# Designing a minibinder for ribosomal protein mL53

A phenylalanine on a loop is the landmark of this site on mL53, a large ribosomal subunit protein from Decapoda. Facing it is a 68-residue minibinder with two helices. All structures and outcomes here are model-based predictions, untested by experiment.

Target sequence: MALPFLYHGAITRSAGIFSALAKQCSLLSLKPVKKIEFTFDPFAENAVVVRNALDYFHQGKVRDTNPNCVVKTTIVNDRSESTILVKLVDDKKILFKANNLSTLDILVQYNHLVSSKAKAEESADIAKPKLTKSQKKR

Starting binder: SEEKEKRVLKRLKEKLKIFEEMLKVVEERAKEGDPPNERILREILEFARSFFYGDLREYLRVVRERRQ

The two are predicted to dock like this:
């Protein structure tokens, strides 16, 4: 931090935040989820928190963990708090409210509460016929 | 593959519908005398760039490969 220049550790911490987000995104699974619902008003101050989570959950790799999961987005015009509602296959519900949470906070909690219950990752149960010839024939 | 093309296209259509609904709220607020300020407009544009870019590139790549 000495200092021929005025760079601050905040830039470095931003790079650390991107690494943490990437880790949590790699853990995302919709396997135990029946429905996930994103609700936000674009004008709400914390809409970006839920909107960023929406982007991550719409990635093909995440959608492919459960093609039958209903993913719904509702855009409102009432300046209400942005939310994510997760309905699990056992009908339990988890509600994330964006006030005072970052997108990273939500992903960490989601992976702890939801992805862990699925016995998380589908890698062992989904056969990967990754023989070289099979991949070439795709 | 044809299946991959259909999945990416479906995802793009879903994303477009979401973005259109966001734009409807912006139009309604502008009619009420509360148009988006520079920050809100920038956030919407940055979201659109992030939200669509990867899937659009993947769709175009898949379509080109299928036509070979």
């Amino acid at each position: 931090m000495a200092l021929p220049f005025l760079y601050h550790g905040a830039i470095t911490r931003s790079a650390g935040i991107f690494s943490a987000l990437a880790k949590q995104c790699s853990l995302l699974s919709l396997k135990p989820v029946k429905k996930i619902e994103f609700t936000f008003d674009p004008f709400a101050e914390n809409a970006v928190v839920v909107r960023n989570a929406l982007d991550y959950f719409h990635q093909g790799k995440v959608r492919d963990t459960n093609p039958n999961c209903v993913v719904k987005t509702t855009i409102v015009n009432d300046r209400s708090e942005s939310t994510i509602l997760v309905k699990l296959v056992d009908d339990k519900k988890i509600l994330f409210k964006a006030n005072n949470l970052s997108t990273l906070d939500i992903l960490v909690q989601y992976n702890h509460l939801v992805s862990s219950k699925a016995k998380a990752e589908e890698s062992a149960d989904i056969a990967k016929p990754k023989l070289t010839k099979s991949q070439k024939k795709r | 593959s044809e299946e991959k093309e259909k999945r990416v296209l479906k995802r793009l259509k879903e994303k477009l519908k979401i973005f259109e609904e966001m734009l409807k709220v912006v139009e309604e607020r502008a009619k009420e005398g509360d148009p988006p300020n520079e920050r809100i407009l920038r956030e919407i544009l940055e979201f659109a760039r992030s939200f669509f870019y990867g899937d659009l590139r993947e769709y175009l790549r898949v379509v080109r490969e299928r036509r070979q």

Each candidate makes replacements in the binder and is compared with the best design so far, initially the starting sequence.

## The core of the interface

What is the effect on binding of glutamine in place of Glu14 and valine in place of Phe47?

Prediction: Very unfavourable. Gln14 loses the salt bridge to the target's Arg63. Val47 still meets the target's Arg51, but offers less surface than an aromatic ring. Either replacement could be responsible.

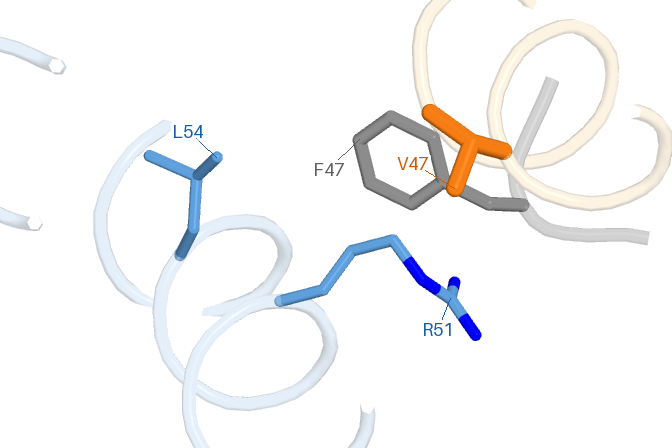
Valine in place of Phe47 near the target's Arg51 and Leu54, with the old side chain gray, the new one orange and target residues blue. The close-ups each come from a single predicted structure, whose polar contacts are dashed; some don't hold up in repeat predictions, and the text doesn't count them.

Is aspartate in place of Glu21, with isoleucine in place of Phe47, a neutral change?

Prediction: No, it is highly detrimental. The new residues still reach the target's Ile75 and Arg51, respectively, but neighbouring packing loosens, including that of the binder's Phe51 against the target's Leu54. Both candidates lacking Phe47 fare poorly, which suggests, without proving, that its ring matters.

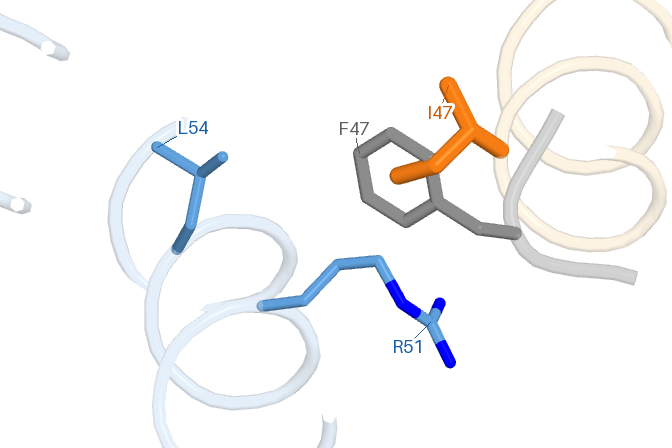
Isoleucine in place of Phe47, beside the target's Arg51 and Leu54.

Will alanine in place of Met22 and leucine in place of Arg29 let the binder engage more strongly?

Prediction: No, far less strongly, and no reliable bound arrangement emerges. Met22 lies against the target's Phe40, Pro42, Arg51 and Ile75, a span alanine is too small to cover. Leucine cannot reproduce Arg29's salt bridge to the target's Asp41 or its hydrogen bond to Asn77.

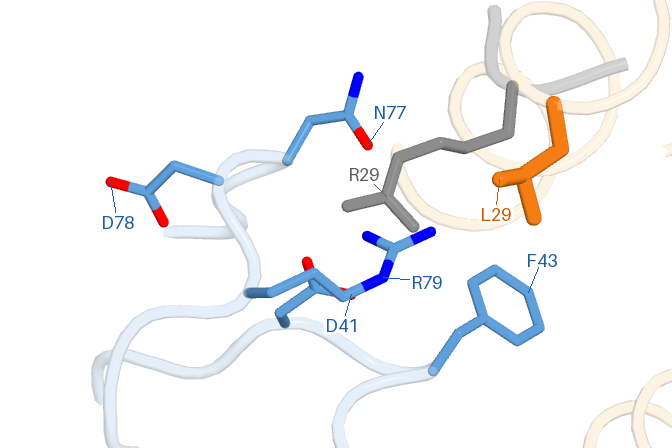
Leucine in place of Arg29, with the target's Asp41, Phe43, Asn77 and Arg79.

Is binding enhanced by valine in place of Glu21 and glutamine in place of Val26?

Prediction: No, greatly diminished. Val21 keeps contact with the target's Ile75 and Gln26 with its Phe43, while the binder's Val25 slips off Ile75. A polar amide may suit the Phe43 ring poorly, and branched valine is less comfortable in a helix than glutamate.

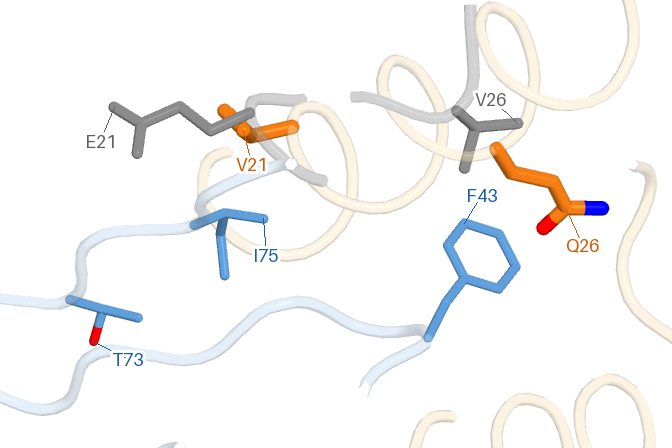
Valine in place of Glu21 and glutamine in place of Val26, with the target's Phe43, Thr73 and Ile75.

Briefly, what do tyrosine in place of Val25 and threonine in place of Glu43 do to binding?

Prediction: They impair it severely. Tyr25 hydrogen-bonds to the backbone of the target's Ile75 but abandons Pro42 and Phe43, perhaps because it is too bulky for valine's niche. Thr43 gives up the salt bridge to the target's Arg51.

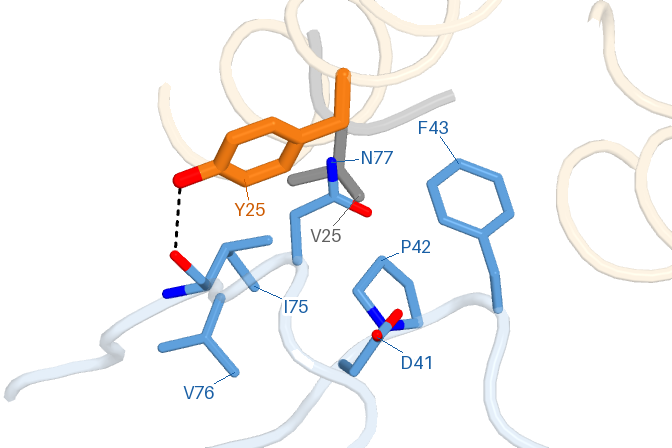
Tyrosine in place of Val25, among the target's Pro42, Phe43, Ile75, Val76 and Asn77.

How do leucine in place of Ile18 and lysine in place of Glu43 affect binding?

Prediction: Binding suffers badly, and the model cannot place the binder with confidence. Ile18 rests on the target's Thr73, where leucine may fit differently. Lysine brings positive charge to a position that pairs with the target's Arg51, so repulsion is also plausible.

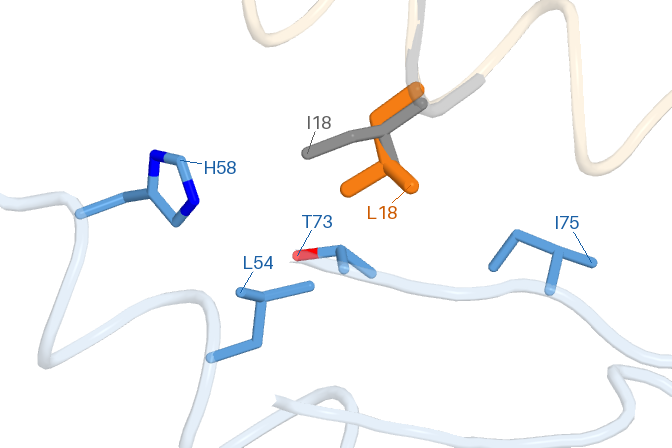
Leucine in place of Ile18, near the target's Leu54, His58, Thr73 and Ile75.

Is alanine in place of both Glu21 and Glu46 neutral for binding?

Prediction: No, it is beneficial. Ala21 still lies against the target's Ile75, now without a charge beside that hydrophobic side chain. Position 46 has no lasting target contact either way. Alanine also favours helices, so either replacement may help. This candidate becomes the best design so far.

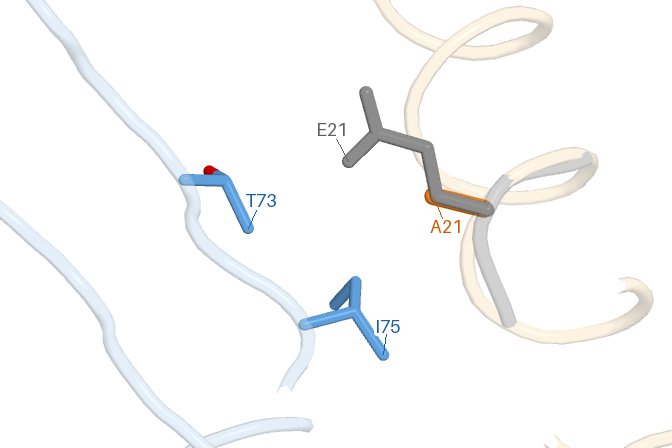
Alanine in place of Glu21, facing the target's Thr73 and Ile75.

Will isoleucine in place of Met22 and leucine in place of Ile40 strengthen engagement?

Prediction: Yes, the binder engages more strongly. Ile22 retains the target's Phe40, Pro42 and Ile75, though not Arg51, and Leu40 stays on the target's Phe43. The contacts do not explain the gain, though isoleucine may fill the patch with less flexibility than methionine. Both replacements join the two alanines in the best design so far.

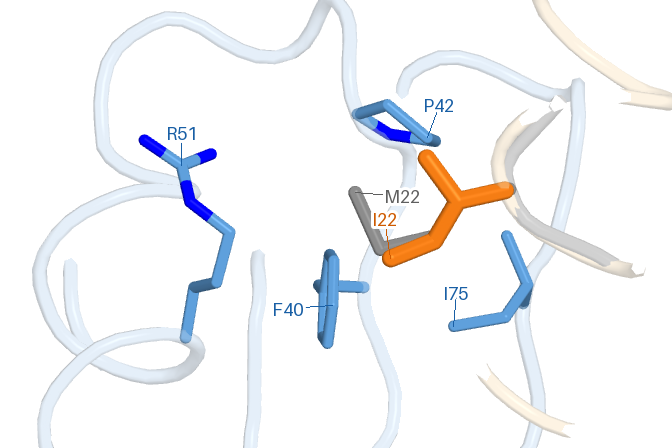
Isoleucine in place of Met22, with the target's Phe40, Pro42, Arg51 and Ile75.

## Opposite the target's Arg51

Do serine in place of Gly33 and aspartate in place of Glu43 enhance binding?

Prediction: No, it is sharply diminished. The shorter Asp43 only grazes the target's Arg51, losing the salt bridge. Position 33 makes no steady target contact, but it lies in the binder's loop, which may need a backbone shape that glycine adopts more easily.

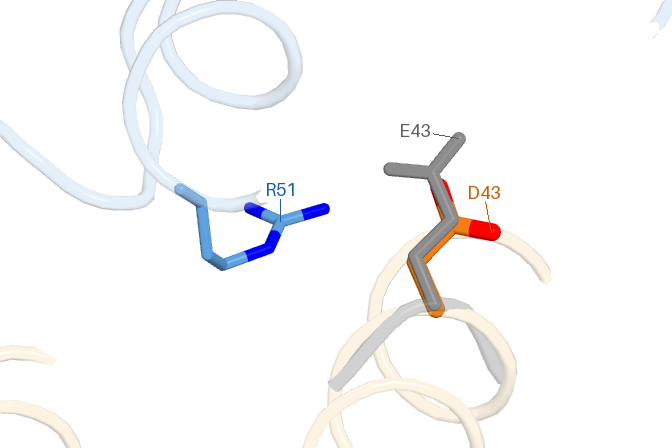
Aspartate in place of Glu43, opposite the target's Arg51.

What about aspartate in place of Glu43 with tyrosine in place of Arg49?

Prediction: No appreciable effect on binding. The salt bridge to the target's Arg51 again disappears, and neither residue at position 49 holds a target contact. The bridge therefore looks dispensable. The best design so far stays unchanged.

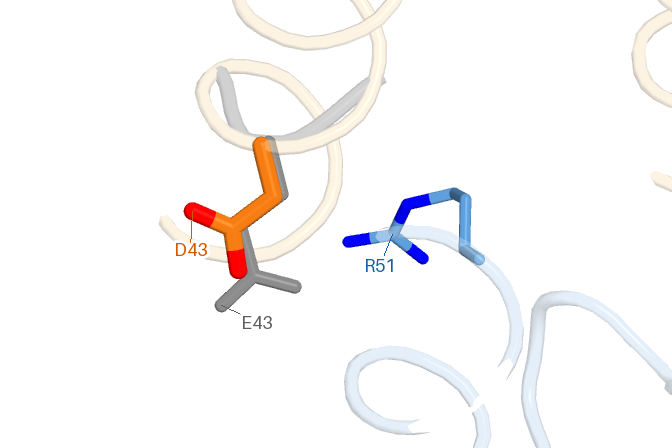
Aspartate in place of Glu43, with the target's Arg51.

What effect does glutamate in place of Lys17 have alongside aspartate in place of Glu43?

Prediction: Binding is essentially unaltered, and neither replacement is kept. Position 17 has no steady partner on the target, and Asp43 again only brushes the target's Arg51. With aspartate tolerated twice, Ser33 is the likelier cause of the earlier drop.

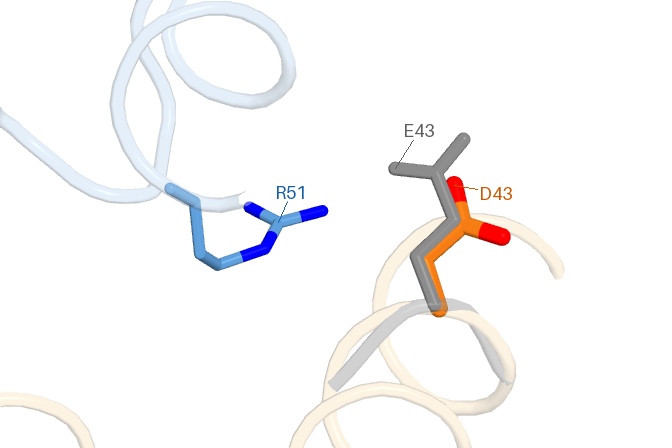
Aspartate in place of Glu43, near the target's Arg51.

## The flanks of the site

Is threonine in place of Glu14, with glutamate in place of Lys15, a neutral change?

Prediction: No, it is strongly detrimental. Glu15 keeps the packing on the target's His58 and adds a hydrogen bond to it. However, Thr14 loses the salt bridge to the target's Arg63, and the binder's Arg11 leaves the target's Gly60. This end of the first helix may depend on that charge pair.

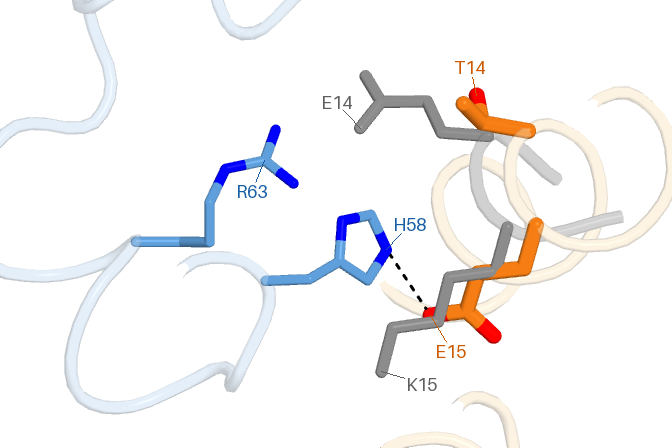
Glutamate in place of Lys15 and threonine in place of Glu14, with the target's His58 and Arg63.

Will glutamate in place of Val26 and leucine in place of the binder's Asp55 tighten binding?

Prediction: No, binding is much weaker. Glu26 sets a charge against the target's Phe43, and Leu55 loses aspartate's faint contact with the target's His58 and Gly60. The binder's Ile22 also leaves the target's Phe40. As with glutamine, a polar residue at 26 seems a poor match for the ring, though neither is tried alone.

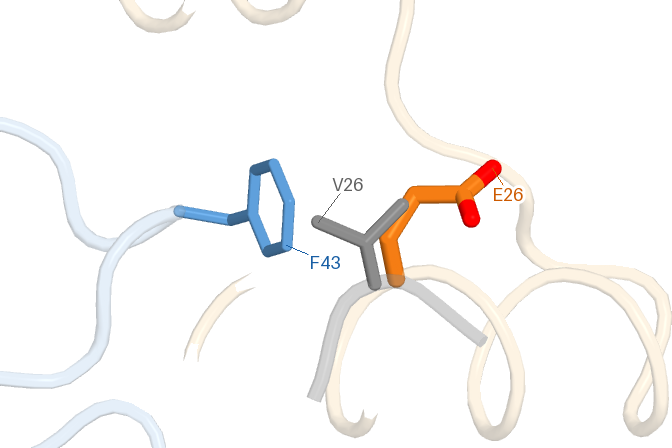
Glutamate in place of Val26, against the target's Phe43.

Is binding enhanced by alanine in place of Lys15 and asparagine in place of Arg67?

Prediction: No, diminished. Ala15 scarcely reaches the target's His58, where lysine lays its long side chain. The binder's Arg11 takes up contact with His58 but loses its salt bridge to the target's Asp64. Position 67 has no steady target contact, so the replacement at 15 is the more visible suspect.

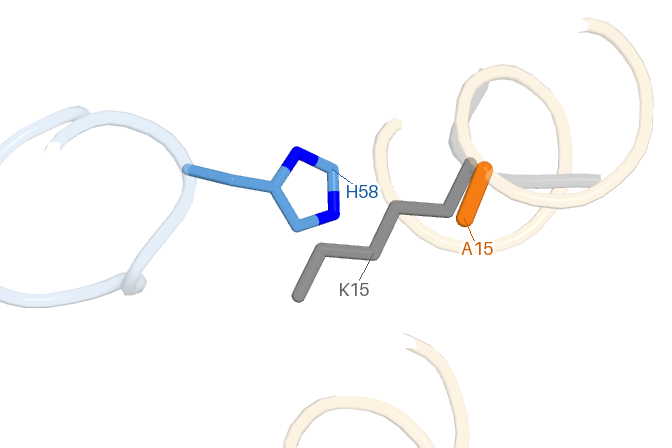
Alanine in place of Lys15, beside the target's His58.

In short, how does glutamine in place of both Glu28 and Arg29 affect binding?

Prediction: Hardly at all, and the candidate is not kept. Gln28 loses the hydrogen bond to the target's Asn77. Gln29 gives up the salt bridge to the target's Asp41, but still lies on Phe43 and hydrogen-bonds to Asn77 and now Arg79. Relief of the like-charge encounter with Arg79 may offset the losses.

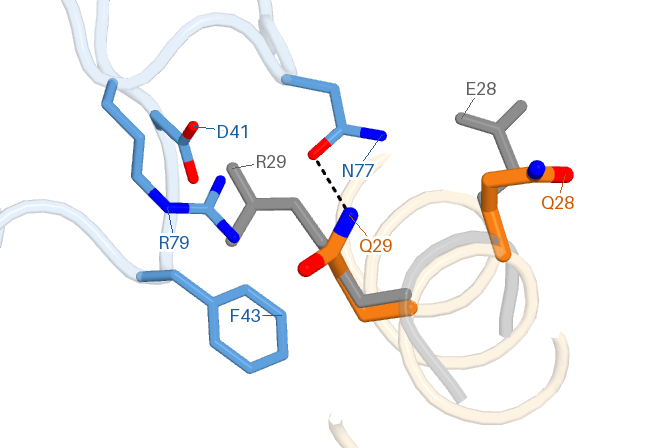
Glutamine in place of Arg29 and Glu28, with the target's Asp41, Phe43, Asn77 and Arg79.

What is the effect of phenylalanine in place of Lys15 and glutamate in place of Asp34?

Prediction: Very unfavourable. Glu34 forms a salt bridge with the target's Arg79, which Asp34 only skims in the best design so far. But Phe15 makes little contact with the target's His58, and the binder's Arg11 again trades the target's Asp64 for His58. The new bridge apparently cannot compensate, or the loop replacement has its own cost.

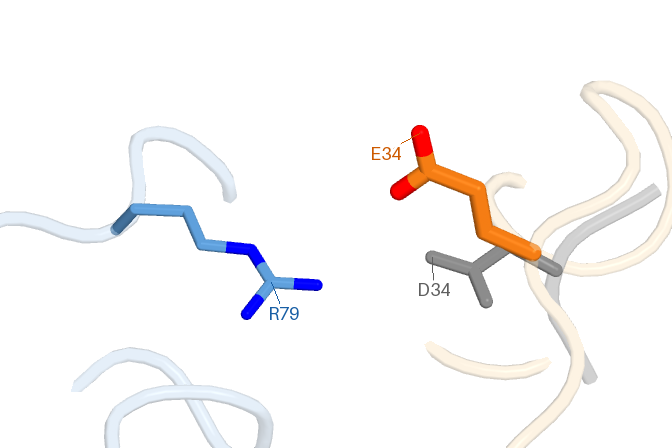
Glutamate in place of Asp34, next to the target's Arg79.

Is tyrosine in place of Glu14, with lysine in place of Phe51, neutral?

Prediction: No, it is very detrimental. Tyr14 exchanges the salt bridge to the target's Arg63 for packing on His58 and a hydrogen bond to Thr73. Lys51 pairs with the target's Asp55 but leaves Leu54 and His58, and the binder's Arg11 loses its hold too. The new contacts seem poor substitutes for the original charge pair and aromatic packing.

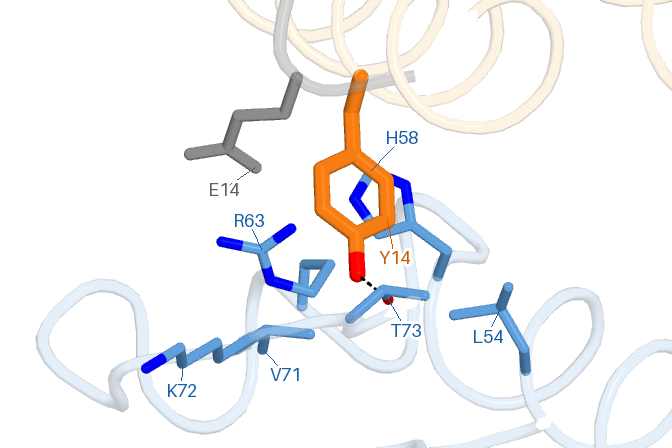
Tyrosine in place of Glu14, near the target's His58, Arg63 and Thr73.

Will arginine in place of Lys15 and phenylalanine in place of Arg29 give stronger engagement?

Prediction: No, far weaker. Arg15 adds a salt bridge to the target's Asp55 and a hydrogen bond to the His58 backbone. Phe29 keeps only the target's Phe43, which the binder's Pro36 now leaves. Taken with the leucine and glutamine candidates, this suggests that position 29 needs hydrogen-bonding ability more than charge.

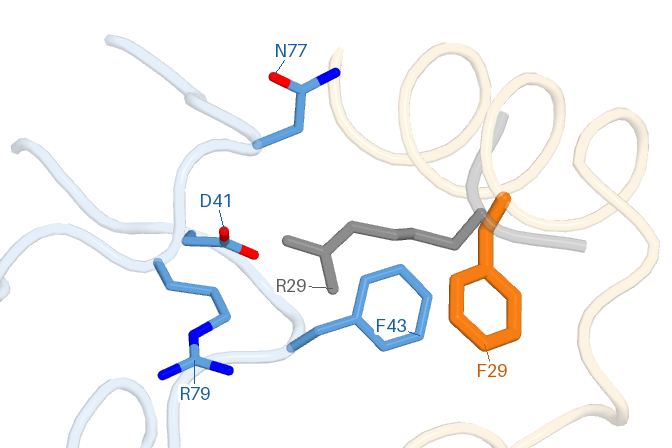
Phenylalanine in place of Arg29, with the target's Asp41, Phe43, Asn77 and Arg79.

Do glutamate in place of Lys4 and serine in place of Asn37 enhance binding?

Prediction: No, it is essentially unaltered, and neither is kept. Both positions, in the first helix and the loop respectively, lack steady target contacts. The binder's Arg7 loses its salt bridge to the target's Asp64 at no apparent cost.

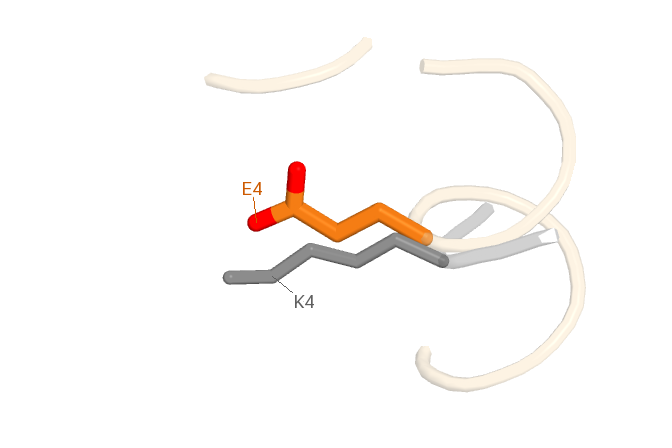
Glutamate in place of Lys4, with no target residue close enough to be drawn.

## What the target wants from a binder

The best design overall carries Ala21, Ile22, Leu40 and Ala46. It is predicted to bind better than the starting design, with a confidently modelled interface.

Final binder: SEEKEKRVLKRLKEKLKIFEAILKVVEERAKEGDPPNERLLREILAFARSFFYGDLREYLRVVRERRQ

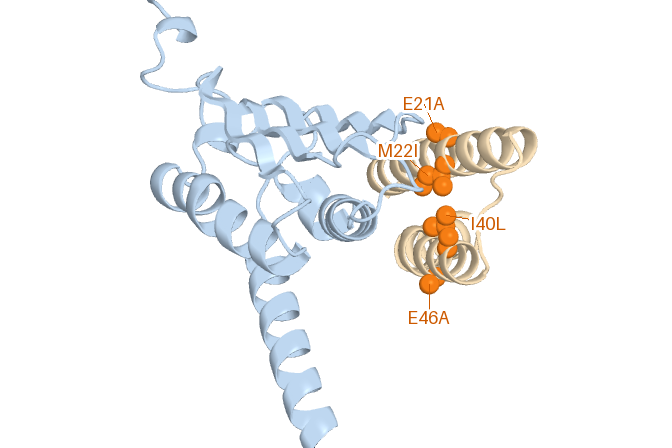
The final complex, with the target pale blue, the binder pale orange and the side chains that differ from the start as orange spheres.

The predictions favour compact hydrophobic side chains at the centre. The binder's Ile18, Ala21, Ile22 and Val25 cover the target's Thr73, Ile75, Phe40 and Pro42, while Val25, Val26, Pro36 and Leu40 surround the target's Phe43. On the second helix, aromatic Phe47 lies against the target's Arg51, and aromatic Phe51 against its Leu54, Asp55 and His58.

At the flanks, they favour glutamate at 14 for the target's Arg63, lysine at 15 along its His58, and Arg11 within reach of its Asp64. Position 29 suits a long hydrogen-bonding side chain, arginine or glutamine, for the target's Asn77. Binder position 43 accepts either acidic residue, even without a salt bridge, and glycine is the safer choice at 33.

The predictions discourage polar residues at 26, hydrophobic ones at 29, a bulky ring at 25, a very small residue at 22, positive charge at 43, and loss of either aromatic ring at 47 and 51. Because replacements come in pairs, these preferences remain inferences. Several candidates gain a hydrogen bond or salt bridge yet are predicted to bind far worse, so a new contact is best judged alongside what is lost around it.